# Nanobody variants against an MmcQ/YjbR family protein

The target is an MmcQ/YjbR family DNA-binding protein from Bacteroidales.

Target sequence: MNIEEVRDYCLSLPFATERSPFGPDTLAMEIGGRMFCLMTLDGQRDFYNLKVAPDYGVELCDRFSGIRPGYHMNKRHWVSVDFYGDVPDRLQEQLIFHSYCQTAMKLPKKIQTQLGLTELLDTLWKNDRNK

Starting nanobody, numbered sequentially along the chain: EVQLVESGGGVVQPGRSLRLSCAASGFILRRNTMHWVRQAPGKGLEWIGNIWPGLLKRYNPSLKSLVTISRDDSTNTLYLQMNSLRAEDTAIYYCAKAPNGYKGSTWVKLFQYWGKGTLVTVSS

All structures and binding effects described here are predicted by computation, and none has been measured.

## The CDR3 loop

Introducing K103S into the binder increases its predicted affinity. K103 has no stable target contact, whereas S103 rests against target S12 and hydrogen-bonds to the backbone of L11, L13 and F15. Contacts also shift at binder N100 and Y102. A short side chain probably fits this stretch of backbone better than lysine does. The mutant becomes the baseline, the design on which further mutations are made and judged.

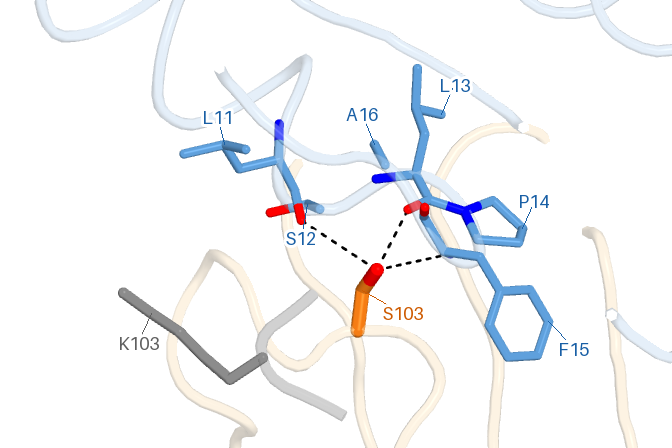
K103S, with the old side chain in gray, the new one in orange and target residues L11 to A16 in blue. The close-ups each come from a single predicted structure, whose polar contacts are dashed; the discussion ignores those that don't recur across predictions.

## The CDR1 loop

In silico, the affinity of the R31H mutant declines sharply relative to the baseline. Binder R31 forms salt bridges with target E5, D89 and E93, lies against M1, Y9 and E93, and makes a backbone hydrogen bond to S12. Histidine, shorter and mostly neutral, seems unable to serve this acidic cluster, and no reliable complex is obtained.

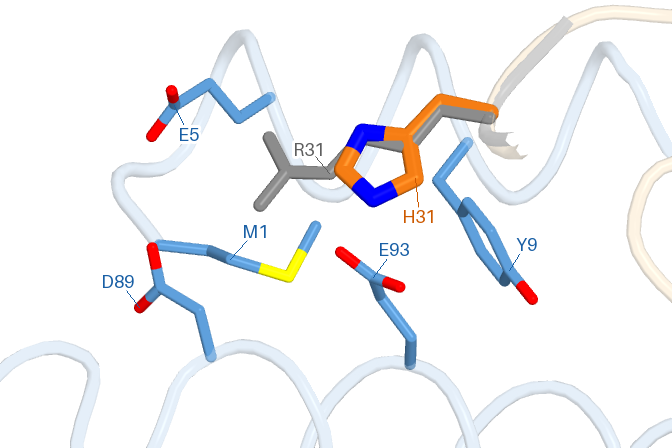
R31H overlaid on the baseline pose, with target M1, E5, Y9, D89 and E93.

Computed scoring of R31F places it far below the baseline. The mutant has no dependable binding mode. Phenylalanine could in principle stack with target Y9, but it offers no charge to the surrounding carboxylates.

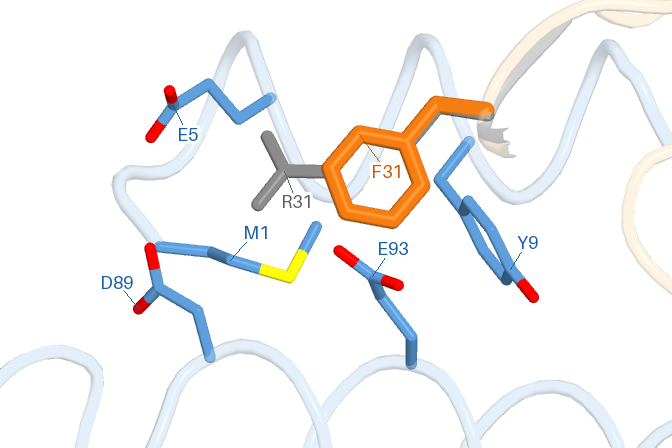
R31F overlaid on the baseline pose, near target E5, Y9, D89 and E93.

Introducing R30L greatly decreases predicted affinity. Binder R30 forms a salt bridge with target E93 and lies against target R90 despite their like charges. Leucine would remove both the repulsion and the bridge, and the mutant cannot be placed with confidence, suggesting that the bridge matters more.

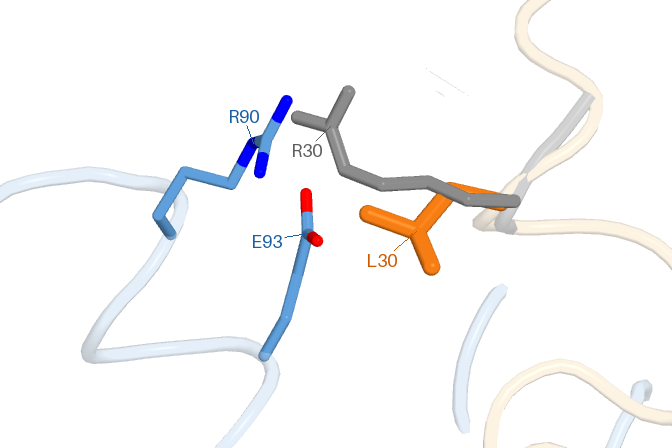
R30L overlaid on the baseline pose, beside target R90 and E93.

The modelled affinity of R30F falls far short of the baseline. An aromatic ring might pair with target R90 through a cation–π interaction, but no convincing complex emerges. As with leucine, losing the charge that faces target E93 is a plausible cause.

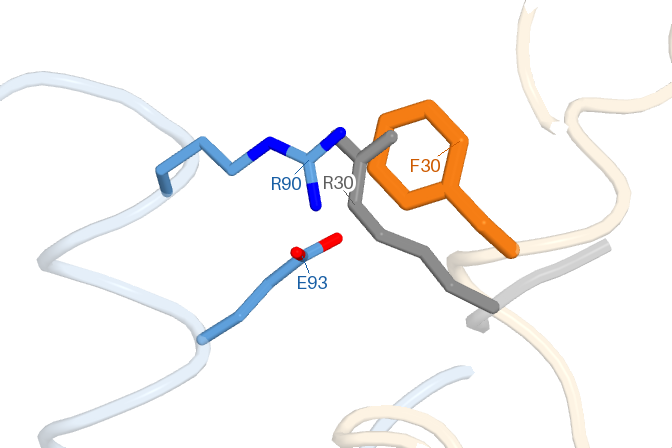
R30F beside target R90 and E93.

Scoring of R31Q puts its predicted affinity far below the baseline. The bound orientation becomes uncertain. Glutamine can donate hydrogen bonds but lacks arginine's charge and reach, so polarity alone appears insufficient for target E5, D89 and E93.

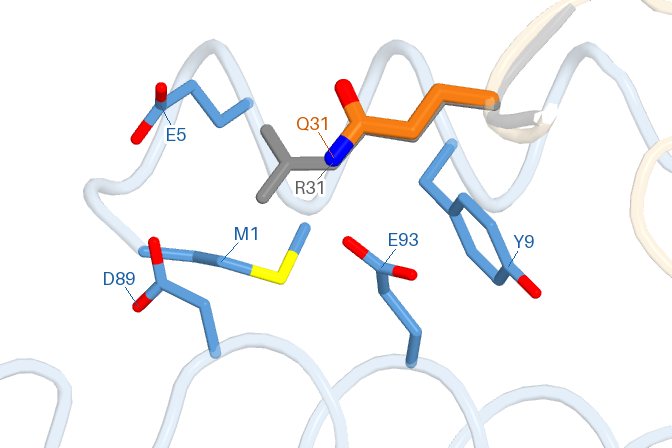
R31Q overlaid on the baseline pose, with target M1, E5, Y9, D89 and E93.

## Around the target's first helix and adjoining loop

Introducing N100P into CDR3 greatly increases predicted affinity. Binder N100 touches target D8 and hydrogen-bonds to it, while proline keeps only the packing. The contacts therefore do not explain the gain. Proline's restricted backbone may hold CDR3 in a shape suited to binding. N100P joins K103S in the baseline.

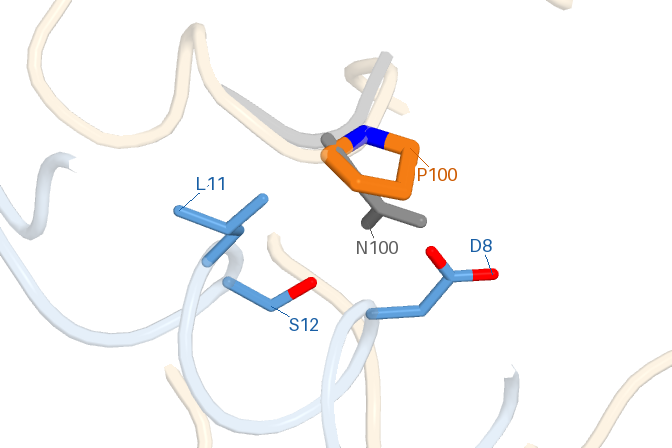
N100P beside target D8, L11 and S12.

In silico, the affinity of the CDR2 mutant W52Y drops steeply from the new baseline. Tyrosine meets target P14 and L120 as tryptophan does, and binder D73 gains a salt bridge to target R90, so the contacts leave the loss unexplained. The larger indole may cover these nonpolar residues more completely.

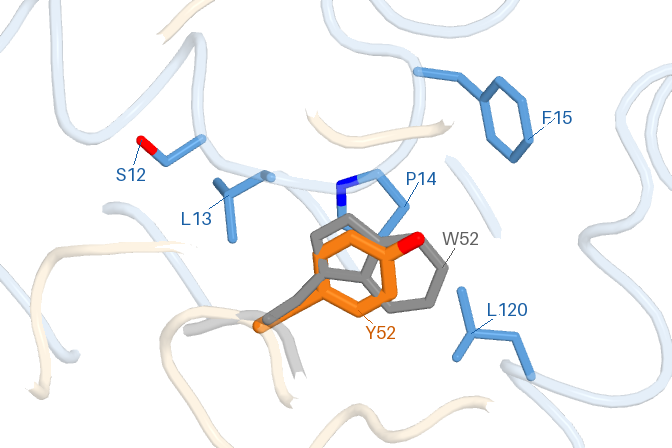
W52Y with target S12 to F15 and L120.

Computed scoring ranks W52Q far below the baseline. No trustworthy pose is found. A flexible, polar amide is probably a poor substitute for the broad ring that lies on target P14 and L120.

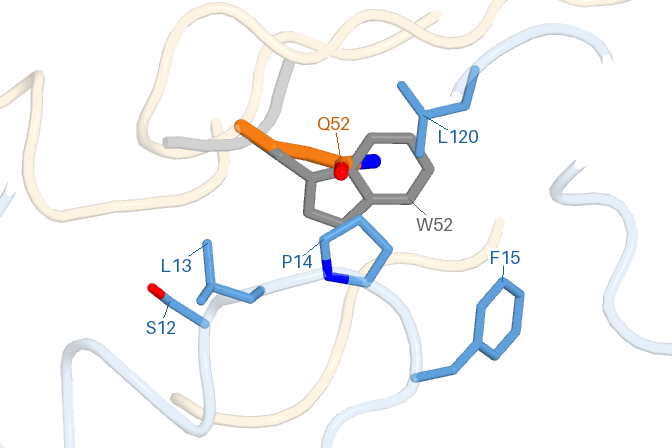
W52Q with target S12 to F15 and L120.

Introducing P53R sharply lowers predicted affinity. Binder P53 nestles against target Y9, S12 and L13, whereas the mutant has no well-defined placement. Arginine may be too bulky for this site, and removing proline may also loosen CDR2.

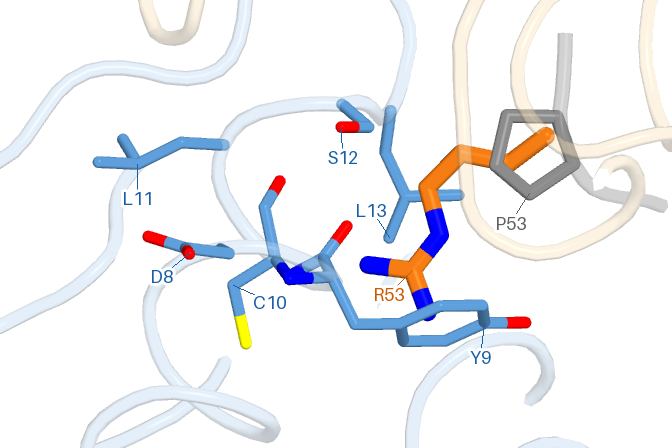
P53R overlaid on the baseline pose, with target D8 to L13.

The modelled affinity of P100M declines steeply relative to the baseline. Methionine retains the contact with target D8 and adds L11, while binder D73 gains a salt bridge to target R90. However, binder P53 loses target L13, and binder S103 loses its hydrogen bond to target F15. With both asparagine and methionine well behind proline, backbone restraint looks more valuable here than extra contact.

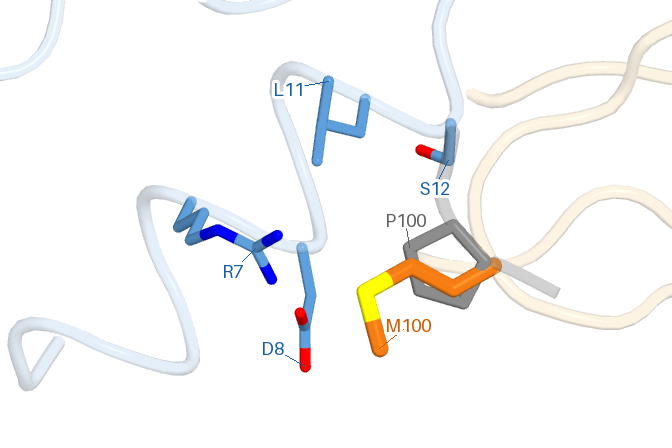
P100M beside target R7, D8, L11 and S12.

Scoring of the CDR1 mutation R31T places its predicted affinity far below the baseline. The complex cannot be modelled reliably. Threonine is short and neutral, and like the other replacements at this position it presumably forfeits the salt bridges to target E5, D89 and E93.

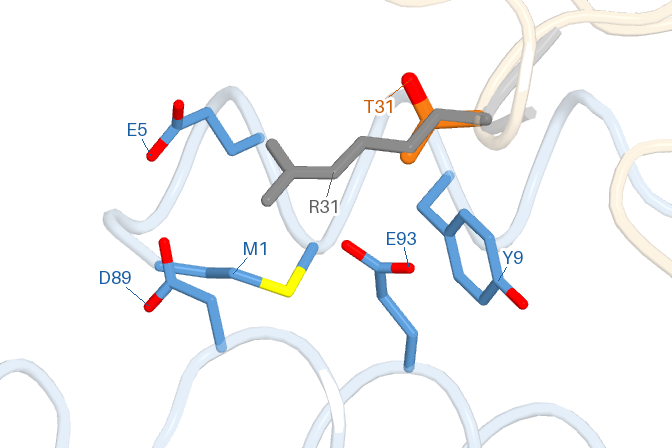
R31T overlaid on the baseline pose, near target E5, Y9, D89 and E93.

Introducing S103A leaves predicted affinity essentially unchanged. Alanine still touches target S12 but lacks serine's hydrogen bonds to the backbone of L13 and F15. Those bonds thus appear dispensable, and the earlier benefit of K103S probably owes more to small size. The baseline keeps serine.

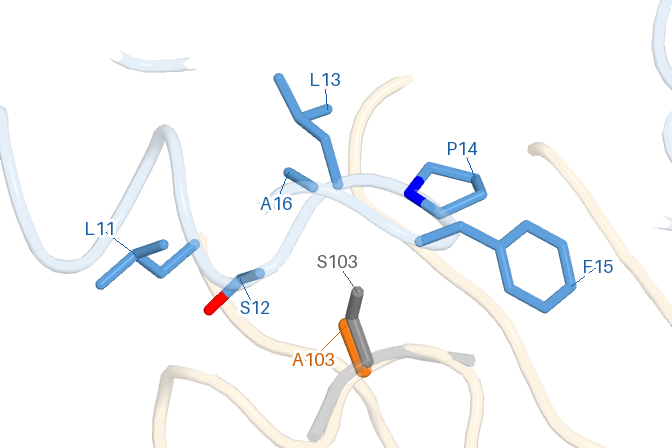
S103A beside target L11 to A16.

## CDR2, CDR3 and the target's C-terminal region

In silico, the affinity of L55D improves over the baseline. Binder L55 has no persistent target contact, and aspartate only grazes target T123 and N127. The neighbouring binder G54 gains a backbone hydrogen bond to N127, while framework K64 loses its salt bridge to target E119. The benefit may be indirect, with a polar residue letting CDR2 settle against this helix. L55D is carried forward.

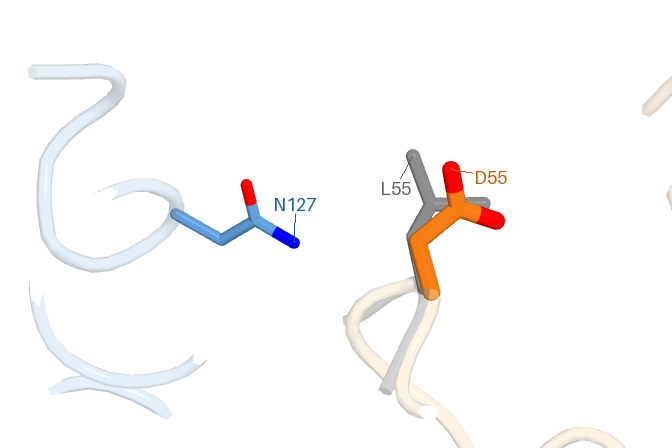
L55D near target N127.

Computed scoring places W52M below the baseline. Methionine keeps target P14 but loses L120. Binder R58 now touches target L120 and forms a salt bridge with E119, binder P53 loses target L13, and the hydrogen bonding of binder S103 moves from target L13 and F15 to S12. This rearrangement apparently cannot replace the indole. Since tyrosine also falls short, tryptophan's size and shape seem to matter beyond hydrophobicity or aromaticity.

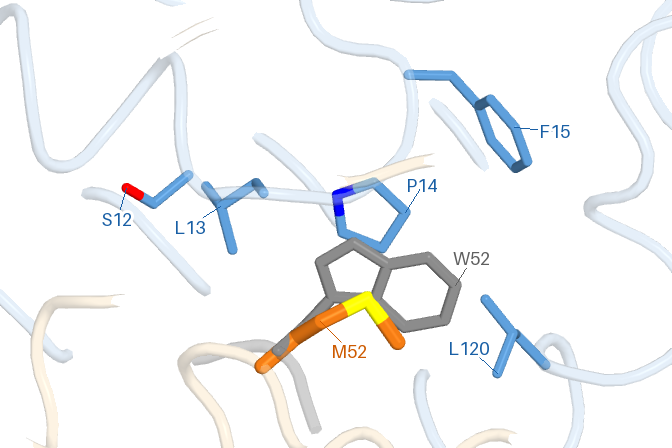
W52M with target S12 to F15 and L120.

Introducing G104I decreases predicted affinity. Glycine lightly brushes target F15, whereas isoleucine finds no lasting contact, and the adjacent binder S103 loses its contacts with target S12, L13 and F15. Given the S103A result, lost hydrogen bonds alone are an unlikely cause. A bulky, β-branched residue may instead distort this part of CDR3. Glycine is retained.

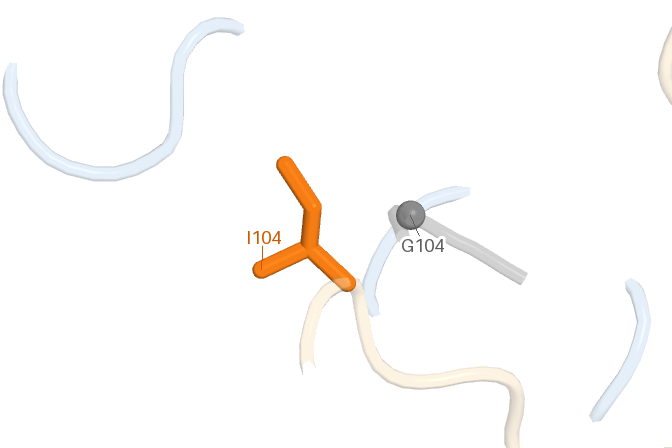
G104I, with no target residue close enough to be drawn.

## The interface as a whole

The best design combines K103S, N100P and L55D, and its predicted affinity is far above that of the starting nanobody. Its interface is modelled with confidence.

Final sequence: EVQLVESGGGVVQPGRSLRLSCAASGFILRRNTMHWVRQAPGKGLEWIGNIWPGDLKRYNPSLKSLVTISRDDSTNTLYLQMNSLRAEDTAIYYCAKAPPGYSGSTWVKLFQYWGKGTLVTVSS

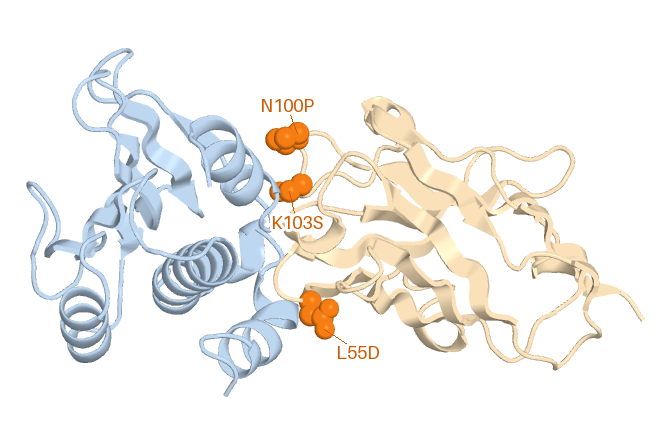
The final complex, with the target in pale blue, the binder in pale orange and the side chains of binder D55, P100 and S103 as orange spheres.

The predictions favor long, positively charged side chains in CDR1, with R30 facing target E93 and R31 engaging E5, D89 and E93. In CDR2 they favor tryptophan at 52 over target P14 and L120, proline at 53 against Y9, S12 and L13, and aspartate rather than leucine at 55. Binder L56 also covers target P14, F97, T123 and L124, although no mutant tests it.

In CDR3 they favor proline at 100 against target D8 and L11, a small residue such as serine or alanine at 103, and glycine at 104. The changes to avoid, by these predictions, are neutralizing either CDR1 arginine, shrinking W52, replacing P53 or P100 with a long, flexible residue, and adding bulk at 103 or 104.